Problems in binder design: a nanobody against a bacterial PIN domain-containing protein

How does a small protein hold a surface that is greasy in one spot and charged in the next? The target is a PIN domain-containing protein from bacteria, and the site is built mostly from helices, with a loop alongside. Isoleucine, valine, leucine and tryptophan side chains call for nonpolar partners, while acids and bases sit close among them, so a charge that suits one neighbor may repel another.

The target sequence: MKYLLDTCVISEVIKPRADKNVISWVKNQNEESLYLSVLTFGEIEKGIEKSPDEARKRKLQLWVEEDLKKRFEGRIIPPLPAMESEREGW

The binder is a nanobody, a single antibody domain that makes most of its contacts through three loops, CDR1, CDR2 and CDR3. It is numbered here straight along its chain, not by an antibody scheme.

The starting binder sequence: QVQLQESGGGLVQPGGSLRLSCAASGDVDDIYSLGWYRQSPGKQRELVATIYKYGGTRHVYSVKGRFTISRENAKNAWYLQMNSLKPEDTGVYYCHARDYDLDHSWGQGTQVTVSS

Nobody has made or tested any binder described here; the structures and the effects on binding are all computed predictions.

In the starting model, CDR1 and CDR2 lie near target residues I14, I23, D67 and R71, and CDR3 reaches I14, K59, L60 and W63. Each trial below changes the parent sequence, meaning the best design so far, and a mutation is carried forward only if the predicted result improves.

Trial 1. Problem: G56 is in CDR2 of the binder. True or false: G56Y would boost the binder's predicted affinity for the target.

Solution: False; predicted affinity goes down. G56 only grazes the target's E31 and R71, and the model cannot place Y56 with confidence. A likely reason is size: glycine has no side chain, and a large ring may be hard to fit here. The parent sequence stays as it was.

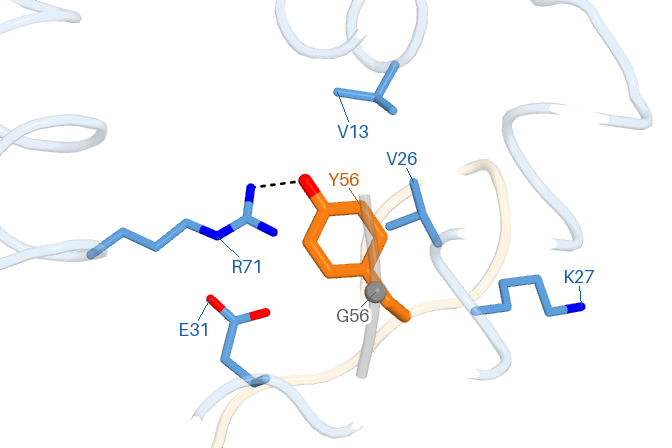
Close-up of G56Y, with the old side chain in gray, the new one in orange and target residues V13, V26, K27, E31 and R71 in blue. Only one of the repeated predictions is pictured each time, with dashes for its possible hydrogen bonds; the text goes by what most predictions agree on, which may be fewer bonds.

Trial 2. Problem: I'm deciding whether to order a variant with two CDR2 mutations, Y52H and R58Q. Is it predicted to bind the target better or worse than the parent sequence?

Solution: Worse; predicted binding drops. Y52 hydrogen-bonds to the target's D67 and packs against D67 and R71, while R58 lightly touches R71. Neither new side chain gets a reliable position. Y52 has more contact to lose, but the two mutations came together, so the drop can't be assigned to either. The parent sequence is kept.

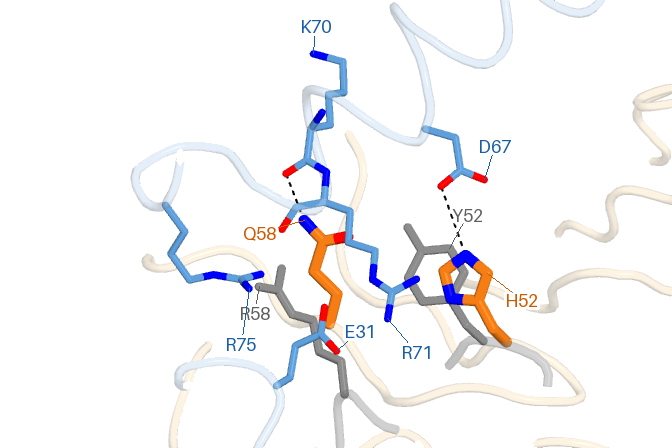
Close-up of Y52H and R58Q with target residues E31, D67, K70, R71 and R75.

Trial 3. Problem: Y52F takes one hydroxyl group off the CDR2 tyrosine and leaves the ring. In terms of predicted binding, is this variant an improvement or a regression over the parent sequence?

Solution: A regression, by prediction. Y52 both hydrogen-bonds to D67 and packs against D67 and R71. Phenylalanine could still pack, but its side chain cannot hydrogen-bond to D67, which is probably what costs it. The model is unsure where F52 sits, so any packing it keeps is unknown. Y52 remains in the parent sequence.

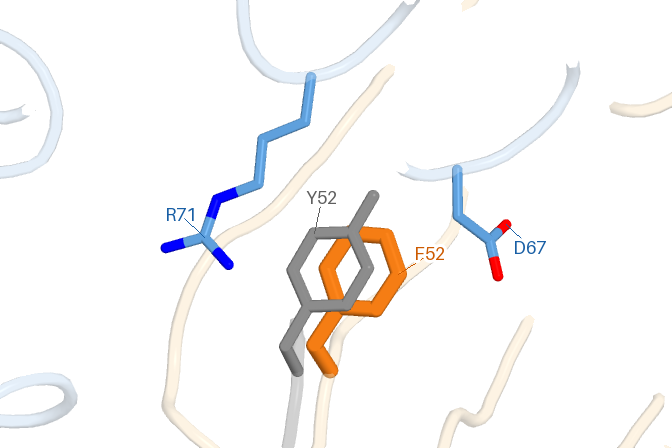
Close-up of Y52F with target residues D67 and R71.

Trial 4. Problem: Two CDR2 mutations, Y52E and Y54N, go in together. Would they likely compromise the binder's predicted hold on the target?

Solution: Yes, the hold is predicted to weaken. Y52 gives up its hydrogen bond and packing at D67 and R71, and Y54 gives up its packing on I23; neither replacement is placed with confidence. E52 would bring a negative charge toward the acidic D67, which may hurt, and N54 is smaller and more polar than the tyrosine that met I23. The trial cannot say which matters more, and the parent sequence does not change.

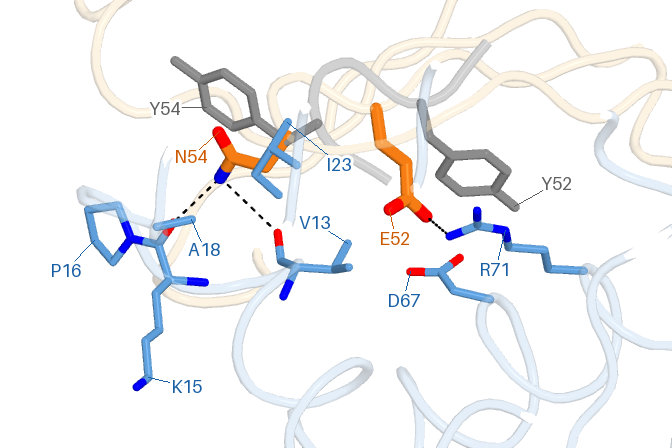
Close-up of Y52E and Y54N with target residues V13, K15, P16, A18, I23, D67 and R71.

Trial 5. Problem: Y32 belongs to CDR1. If we swap in the Y32N variant, is the binder predicted to hold onto the target any differently?

Solution: Yes, it is predicted to lose hold. Y32 packs on the target's I14, and the model finds no dependable position for N32. Asparagine is small and polar, so it is probably a poor match for a nonpolar isoleucine. The parent sequence keeps Y32.

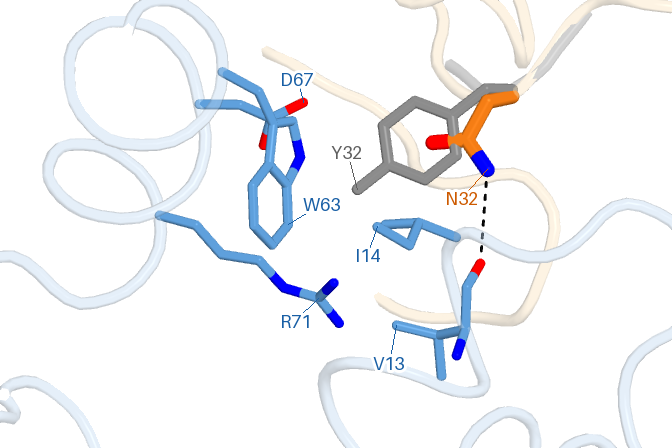
Close-up of Y32N with target residues V13, I14, W63, D67 and R71.

Trial 6. Problem: L102 is in CDR3. Does L102E make this a better binder, as far as the model can tell?

Solution: No, a worse one is predicted. L102 packs against K59, L60 and W63 of the target. A glutamate might have been drawn to the positive K59, but the model settles on no clear position for it. Putting a charge beside L60 and W63 probably costs more than any attraction to the lysine returns. L102 stays in the parent sequence.

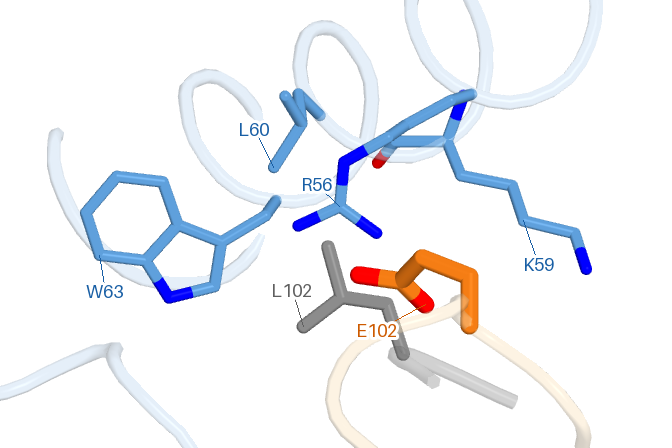
Close-up of L102E with target residues R56, K59, L60 and W63.

Trial 7. Problem: Y52M replaces the CDR2 tyrosine with a flexible, nonpolar side chain. True or false: this mutation would boost the binder's predicted affinity for the target.

Solution: False; predicted affinity goes down. The parent sequence has Y52 hydrogen-bonded to D67 and packed on D67 and R71, and M52 has no trustworthy position in the model. Methionine cannot supply tyrosine's hydroxyl, which fits the result for Y52F, where the hydroxyl was the only thing removed. The parent sequence goes on with Y52.

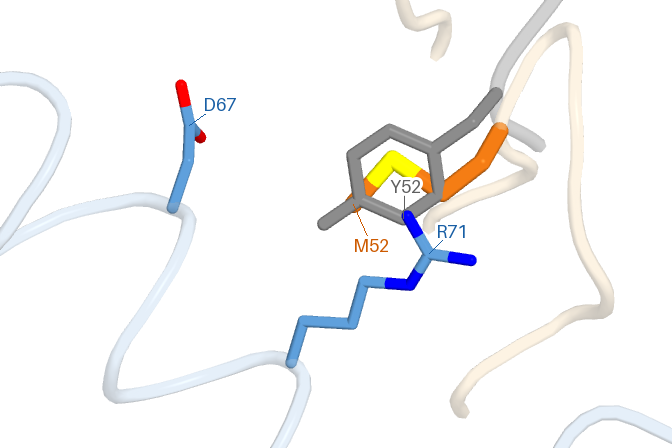
Close-up of Y52M with target residues D67 and R71.

Trial 8. Problem: I'm deciding whether to order the G56E variant, which puts an acid in CDR2. Is it predicted to bind the target better or worse than the parent sequence?

Solution: Worse; predicted binding drops. G56 makes only slight contact with E31 and R71, one acid and one base, and the pose of E56 is uncertain. Charge alone is a weak explanation, since the uncharged G56Y also lost ground. What the two share is added bulk, so this spot may simply have little room. G56 is retained.

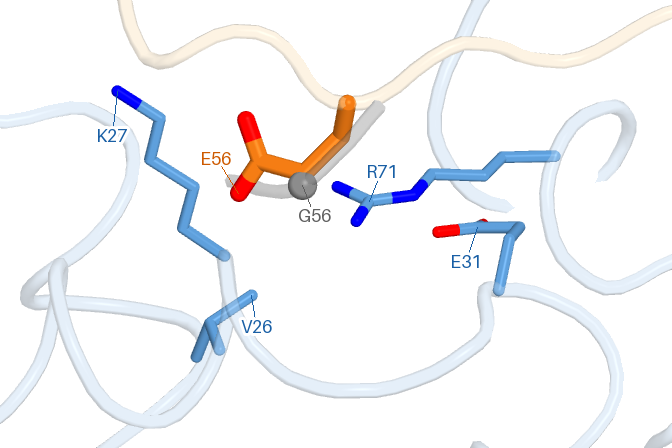
Close-up of G56E with target residues V26, K27, E31 and R71.

Trial 9. Problem: Y100F removes the hydroxyl from a CDR3 tyrosine. In terms of predicted binding, is this variant an improvement or a regression over the parent sequence?

Solution: An improvement, by prediction. Like Y100, F100 packs on I14, K15 and P16, and its backbone gains a hydrogen bond to R56. Elsewhere, Y54 now packs on A18, and its side chain hydrogen-bonds to the backbone of P16. The plainer ring probably suits the nonpolar I14 and P16 better than one with a polar group. F100 joins the parent sequence.

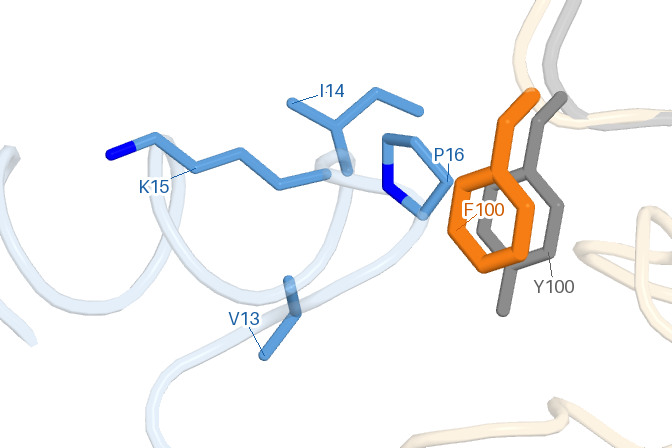
Close-up of Y100F with target residues V13, I14, K15 and P16.

Trial 10. Problem: R58Y in CDR2 and L102F in CDR3 are made together. Would they likely compromise the binder's predicted hold on the target?

Solution: Unlikely; the hold is predicted to tighten. R58 packed on K70 and R71, two residues of its own charge. Y58 still packs there, and it also packs on and hydrogen-bonds to E73. F102 touches the same four residues as L102: I14, K59, L60 and W63. Taking a positive charge away from two others probably helps, but the trial doesn't separate the mutations. There are small trades too: the backbone of G55 gains a hydrogen bond to R71, while that of F100 loses its bond to R56. Both mutations enter the parent sequence.

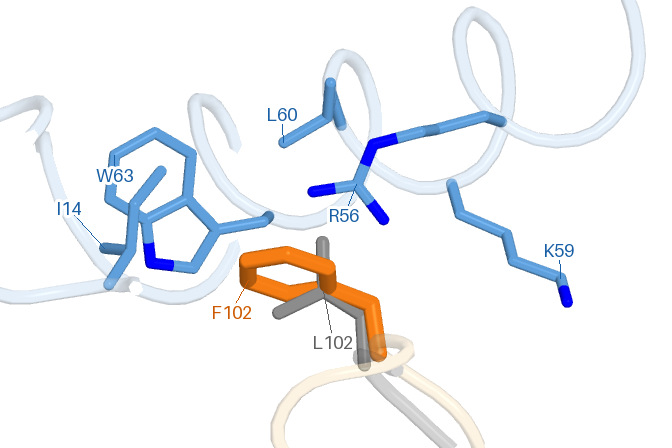
Close-up of L102F with target residues I14, R56, K59, L60 and W63.

Trial 11. Problem: Y54E swaps a CDR2 tyrosine for an acid. If we use this variant, is the binder predicted to hold onto the target any differently?

Solution: Yes, it is predicted to lose hold. Y54 packs on V13, A18 and I23, and its side chain hydrogen-bonds to the backbone of K15 and P16. E54 trades all this for packing on V26 and a salt bridge with R71, and the backbone hydrogen bond from G55 to R71 disappears. One new charge pair probably doesn't repay so much lost nonpolar contact. The parent sequence keeps Y54.

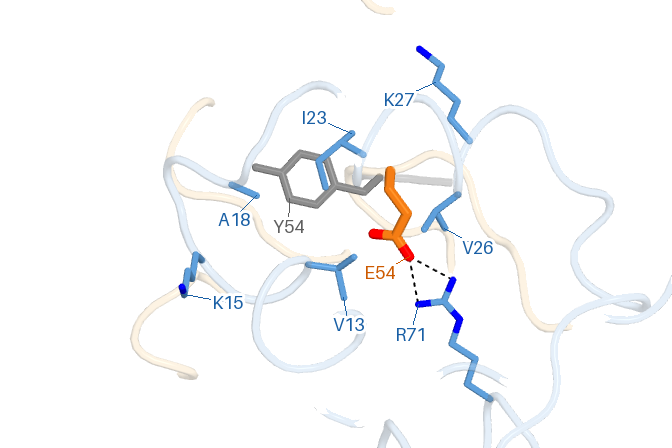
Close-up of Y54E with target residues V13, K15, A18, I23, V26, K27 and R71.

Trial 12. Problem: H104 lies in CDR3. Does H104R make this a better binder, as far as the model can tell?

Solution: Yes, it is predicted to. H104 scarcely meets the target's E66, whereas R104 forms a salt bridge with it. S33 in CDR1 also picks up a hydrogen bond to D67. The likely reason is simple: a long, positively charged side chain suits an acid that histidine hardly touched. R104 becomes part of the parent sequence.

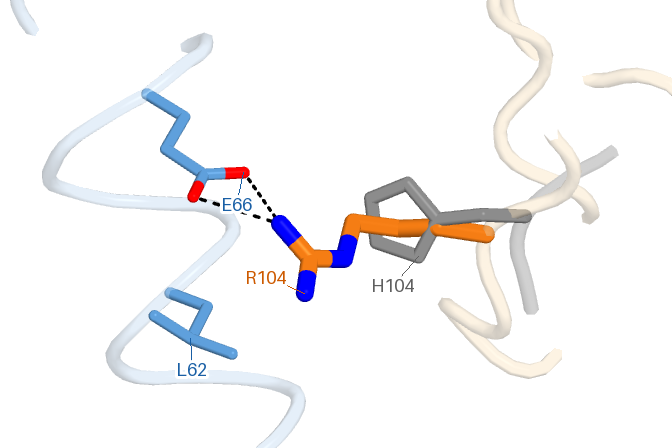
Close-up of H104R with target residues L62 and E66.

Trial 13. Problem: R98 sits in CDR3, and R98Y would replace its charge with a ring. True or false: this mutation would boost the binder's predicted affinity for the target.

Solution: False; predicted affinity goes down, and by a large margin. R98 packs on W63 and forms a salt bridge with E66. Y98 still packs on W63 and adds D67, but the salt bridge is gone. Y54 and G55 also lose hydrogen bonds, to the backbone of K15 and to R71. Some contacts appear, such as Y32 packing on W63, yet they don't offset the change. Losing the positive charge beside acids is the likeliest cause, and R98 stays.

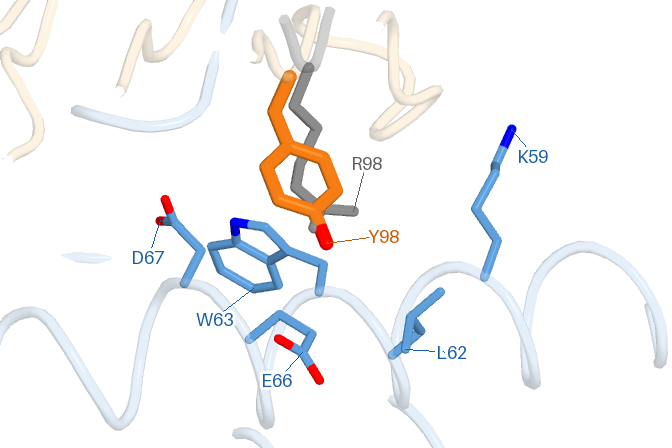
Close-up of R98Y with target residues K59, L62, W63, E66 and D67.

Trial 14. Problem: I'm deciding whether to order a variant that pairs Y32L in CDR1 with R98Y in CDR3. Is it predicted to bind the target better or worse than the parent sequence?

Solution: Worse; predicted binding drops. L32 packs on I14 just as Y32 did. Y98 packs on W63 and D67 but has no salt bridge with E66, the same loss seen with R98Y alone. That loss probably accounts for much of the drop, though Y32L was never tried by itself. The parent sequence is unchanged.

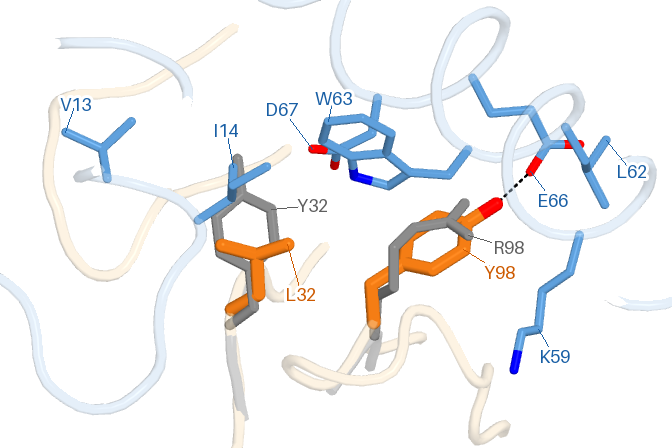
Close-up of Y32L and R98Y with target residues V13, I14, K59, L62, W63, E66 and D67.

Trial 15. Problem: F100Y puts the hydroxyl back on the CDR3 ring. In terms of predicted binding, is this variant an improvement or a regression over the parent sequence?

Solution: A regression, by prediction. Y100 packs on the same I14, K15 and P16, and R98 even gains a salt bridge with D67. But Y54 loses its packing on V13 and A18 and its hydrogen bond to the backbone of K15. As with Y100F, the inference is that a polar group is unwelcome at this mostly nonpolar spot. F100 is kept.

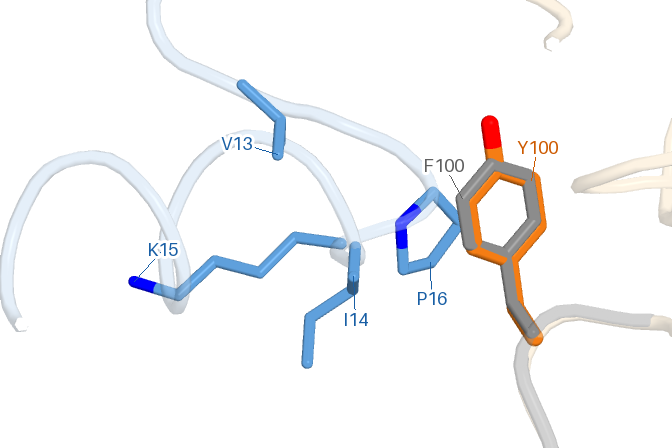
Close-up of F100Y with target residues V13, I14, K15 and P16.

Trial 16. Problem: D30, in CDR1, has no steady contact with the target. Would D30M likely compromise the binder's predicted hold?

Solution: Unlikely; the hold is predicted to stay about the same. M30 now packs on P16, a reasonable match of two nonpolar side chains, but the contact brings no clear gain. The contacts don't show why. The parent sequence keeps D30.

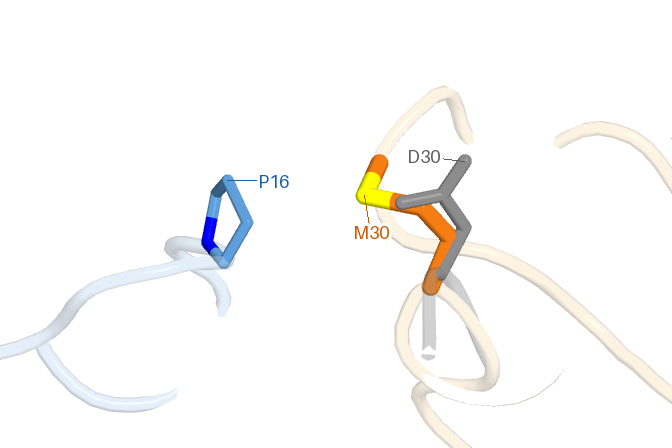
Close-up of D30M with target residue P16.

Trial 17. Problem: Y58L in CDR2 and F102G in CDR3 are made together. If we swap in this variant, is the binder predicted to hold onto the target any differently?

Solution: Yes, it is predicted to lose a great deal of hold. L58 keeps its packing on K70 but loses R71 and the hydrogen bond to E73. G102 only brushes K59, where F102 packed on I14, K59, L60 and W63. Y32 gains contacts with W63 and R71, which are not enough. Glycine has no side chain to fill the space, so F102G is probably costly, though the shares of the two mutations remain unknown. Neither is adopted.

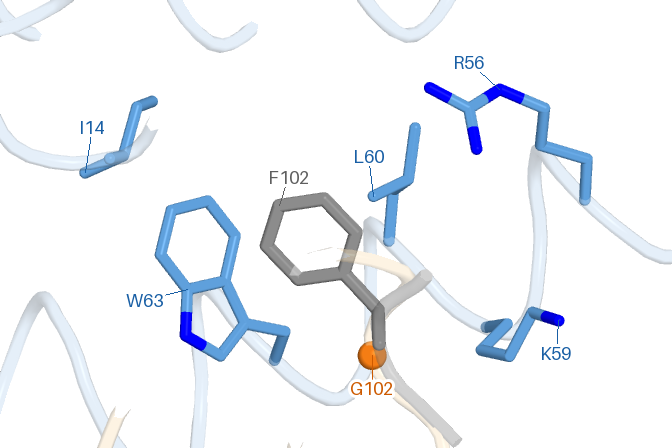
Close-up of F102G with target residues I14, R56, K59, L60 and W63.

Trial 18. Problem: S33T in CDR1 and R98K in CDR3 are both mild changes on paper. Do they make this a better binder, as far as the model can tell?

Solution: No, a far worse one is predicted. T33 loses the hydrogen bond S33 made to D67. K98 keeps the positive charge and bridges to both E66 and D67, but no longer packs on W63. L47, a framework residue, also loses its packing on K70. Charge at position 98 may not be enough without contact on the tryptophan, though S33T could share the blame. The parent sequence stands.

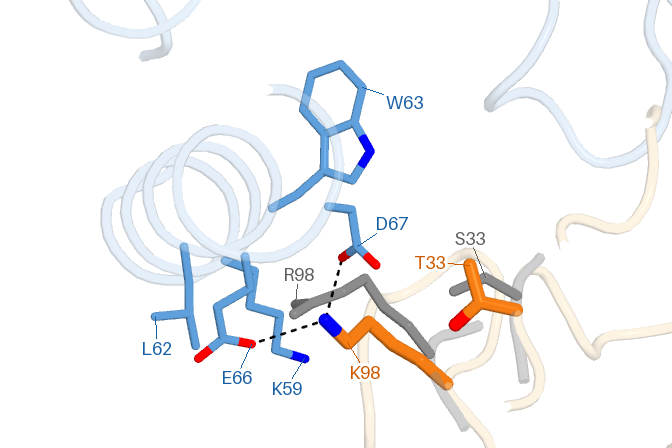
Close-up of S33T and R98K with target residues K59, L62, W63, E66 and D67.

The best design overall is therefore the one reached with H104R. It carries Y100F, R58Y, L102F and H104R, and it is predicted to bind far better than the start, with moderate confidence in its modelled interface.

The final binder sequence: QVQLQESGGGLVQPGGSLRLSCAASGDVDDIYSLGWYRQSPGKQRELVATIYKYGGTYHVYSVKGRFTISRENAKNAWYLQMNSLKPEDTGVYYCHARDFDFDRSWGQGTQVTVSS

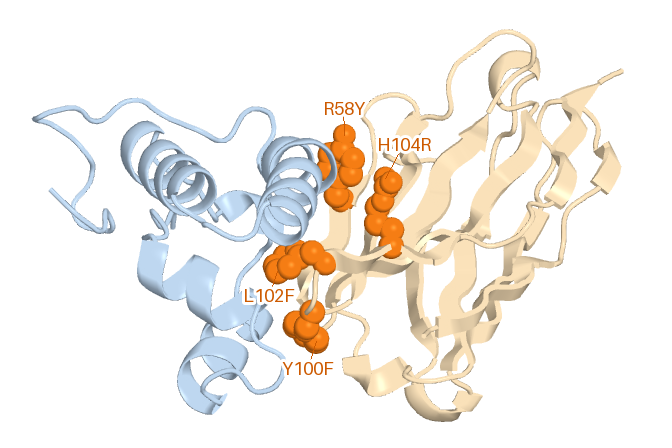
The whole final complex, with the target in pale blue, the binder in pale orange and the side chains that differ from the start shown as orange spheres.

What does this target want from a binder? The predictions favor aromatic side chains over its nonpolar patches. Position 100 does best as phenylalanine against I14, K15 and P16, since tyrosine ranked lower in both directions of the swap. Position 102 wants a large nonpolar side chain against I14, K59, L60 and W63; glutamate failed there, and glycine was part of a failed pair. Position 54 favors tyrosine, which reaches V13, A18 and I23 as well as the backbone of K15 and P16. Position 32 needs something nonpolar for I14: asparagine did poorly, and leucine kept the contact but was never judged alone.

The acids want partners of their own. Arginine at 104 pairs with E66, and arginine at 98 pairs with E66 while packing on W63; lysine there kept the charge but not the packing. Tyrosine at 52 should stay for its hydrogen bond to D67, as every replacement tried there lost ground. Tyrosine at 58 looks well suited to K70, R71 and E73, although its gain came together with L102F. D103 and K64 were never varied, but their modelled salt bridges with K59 and E32 are reasons to leave them alone.

What should be avoided is bulk at G56, an acid in place of the aromatic or nonpolar residues at 54 and 102, and any trade of broad packing for a single charge pair.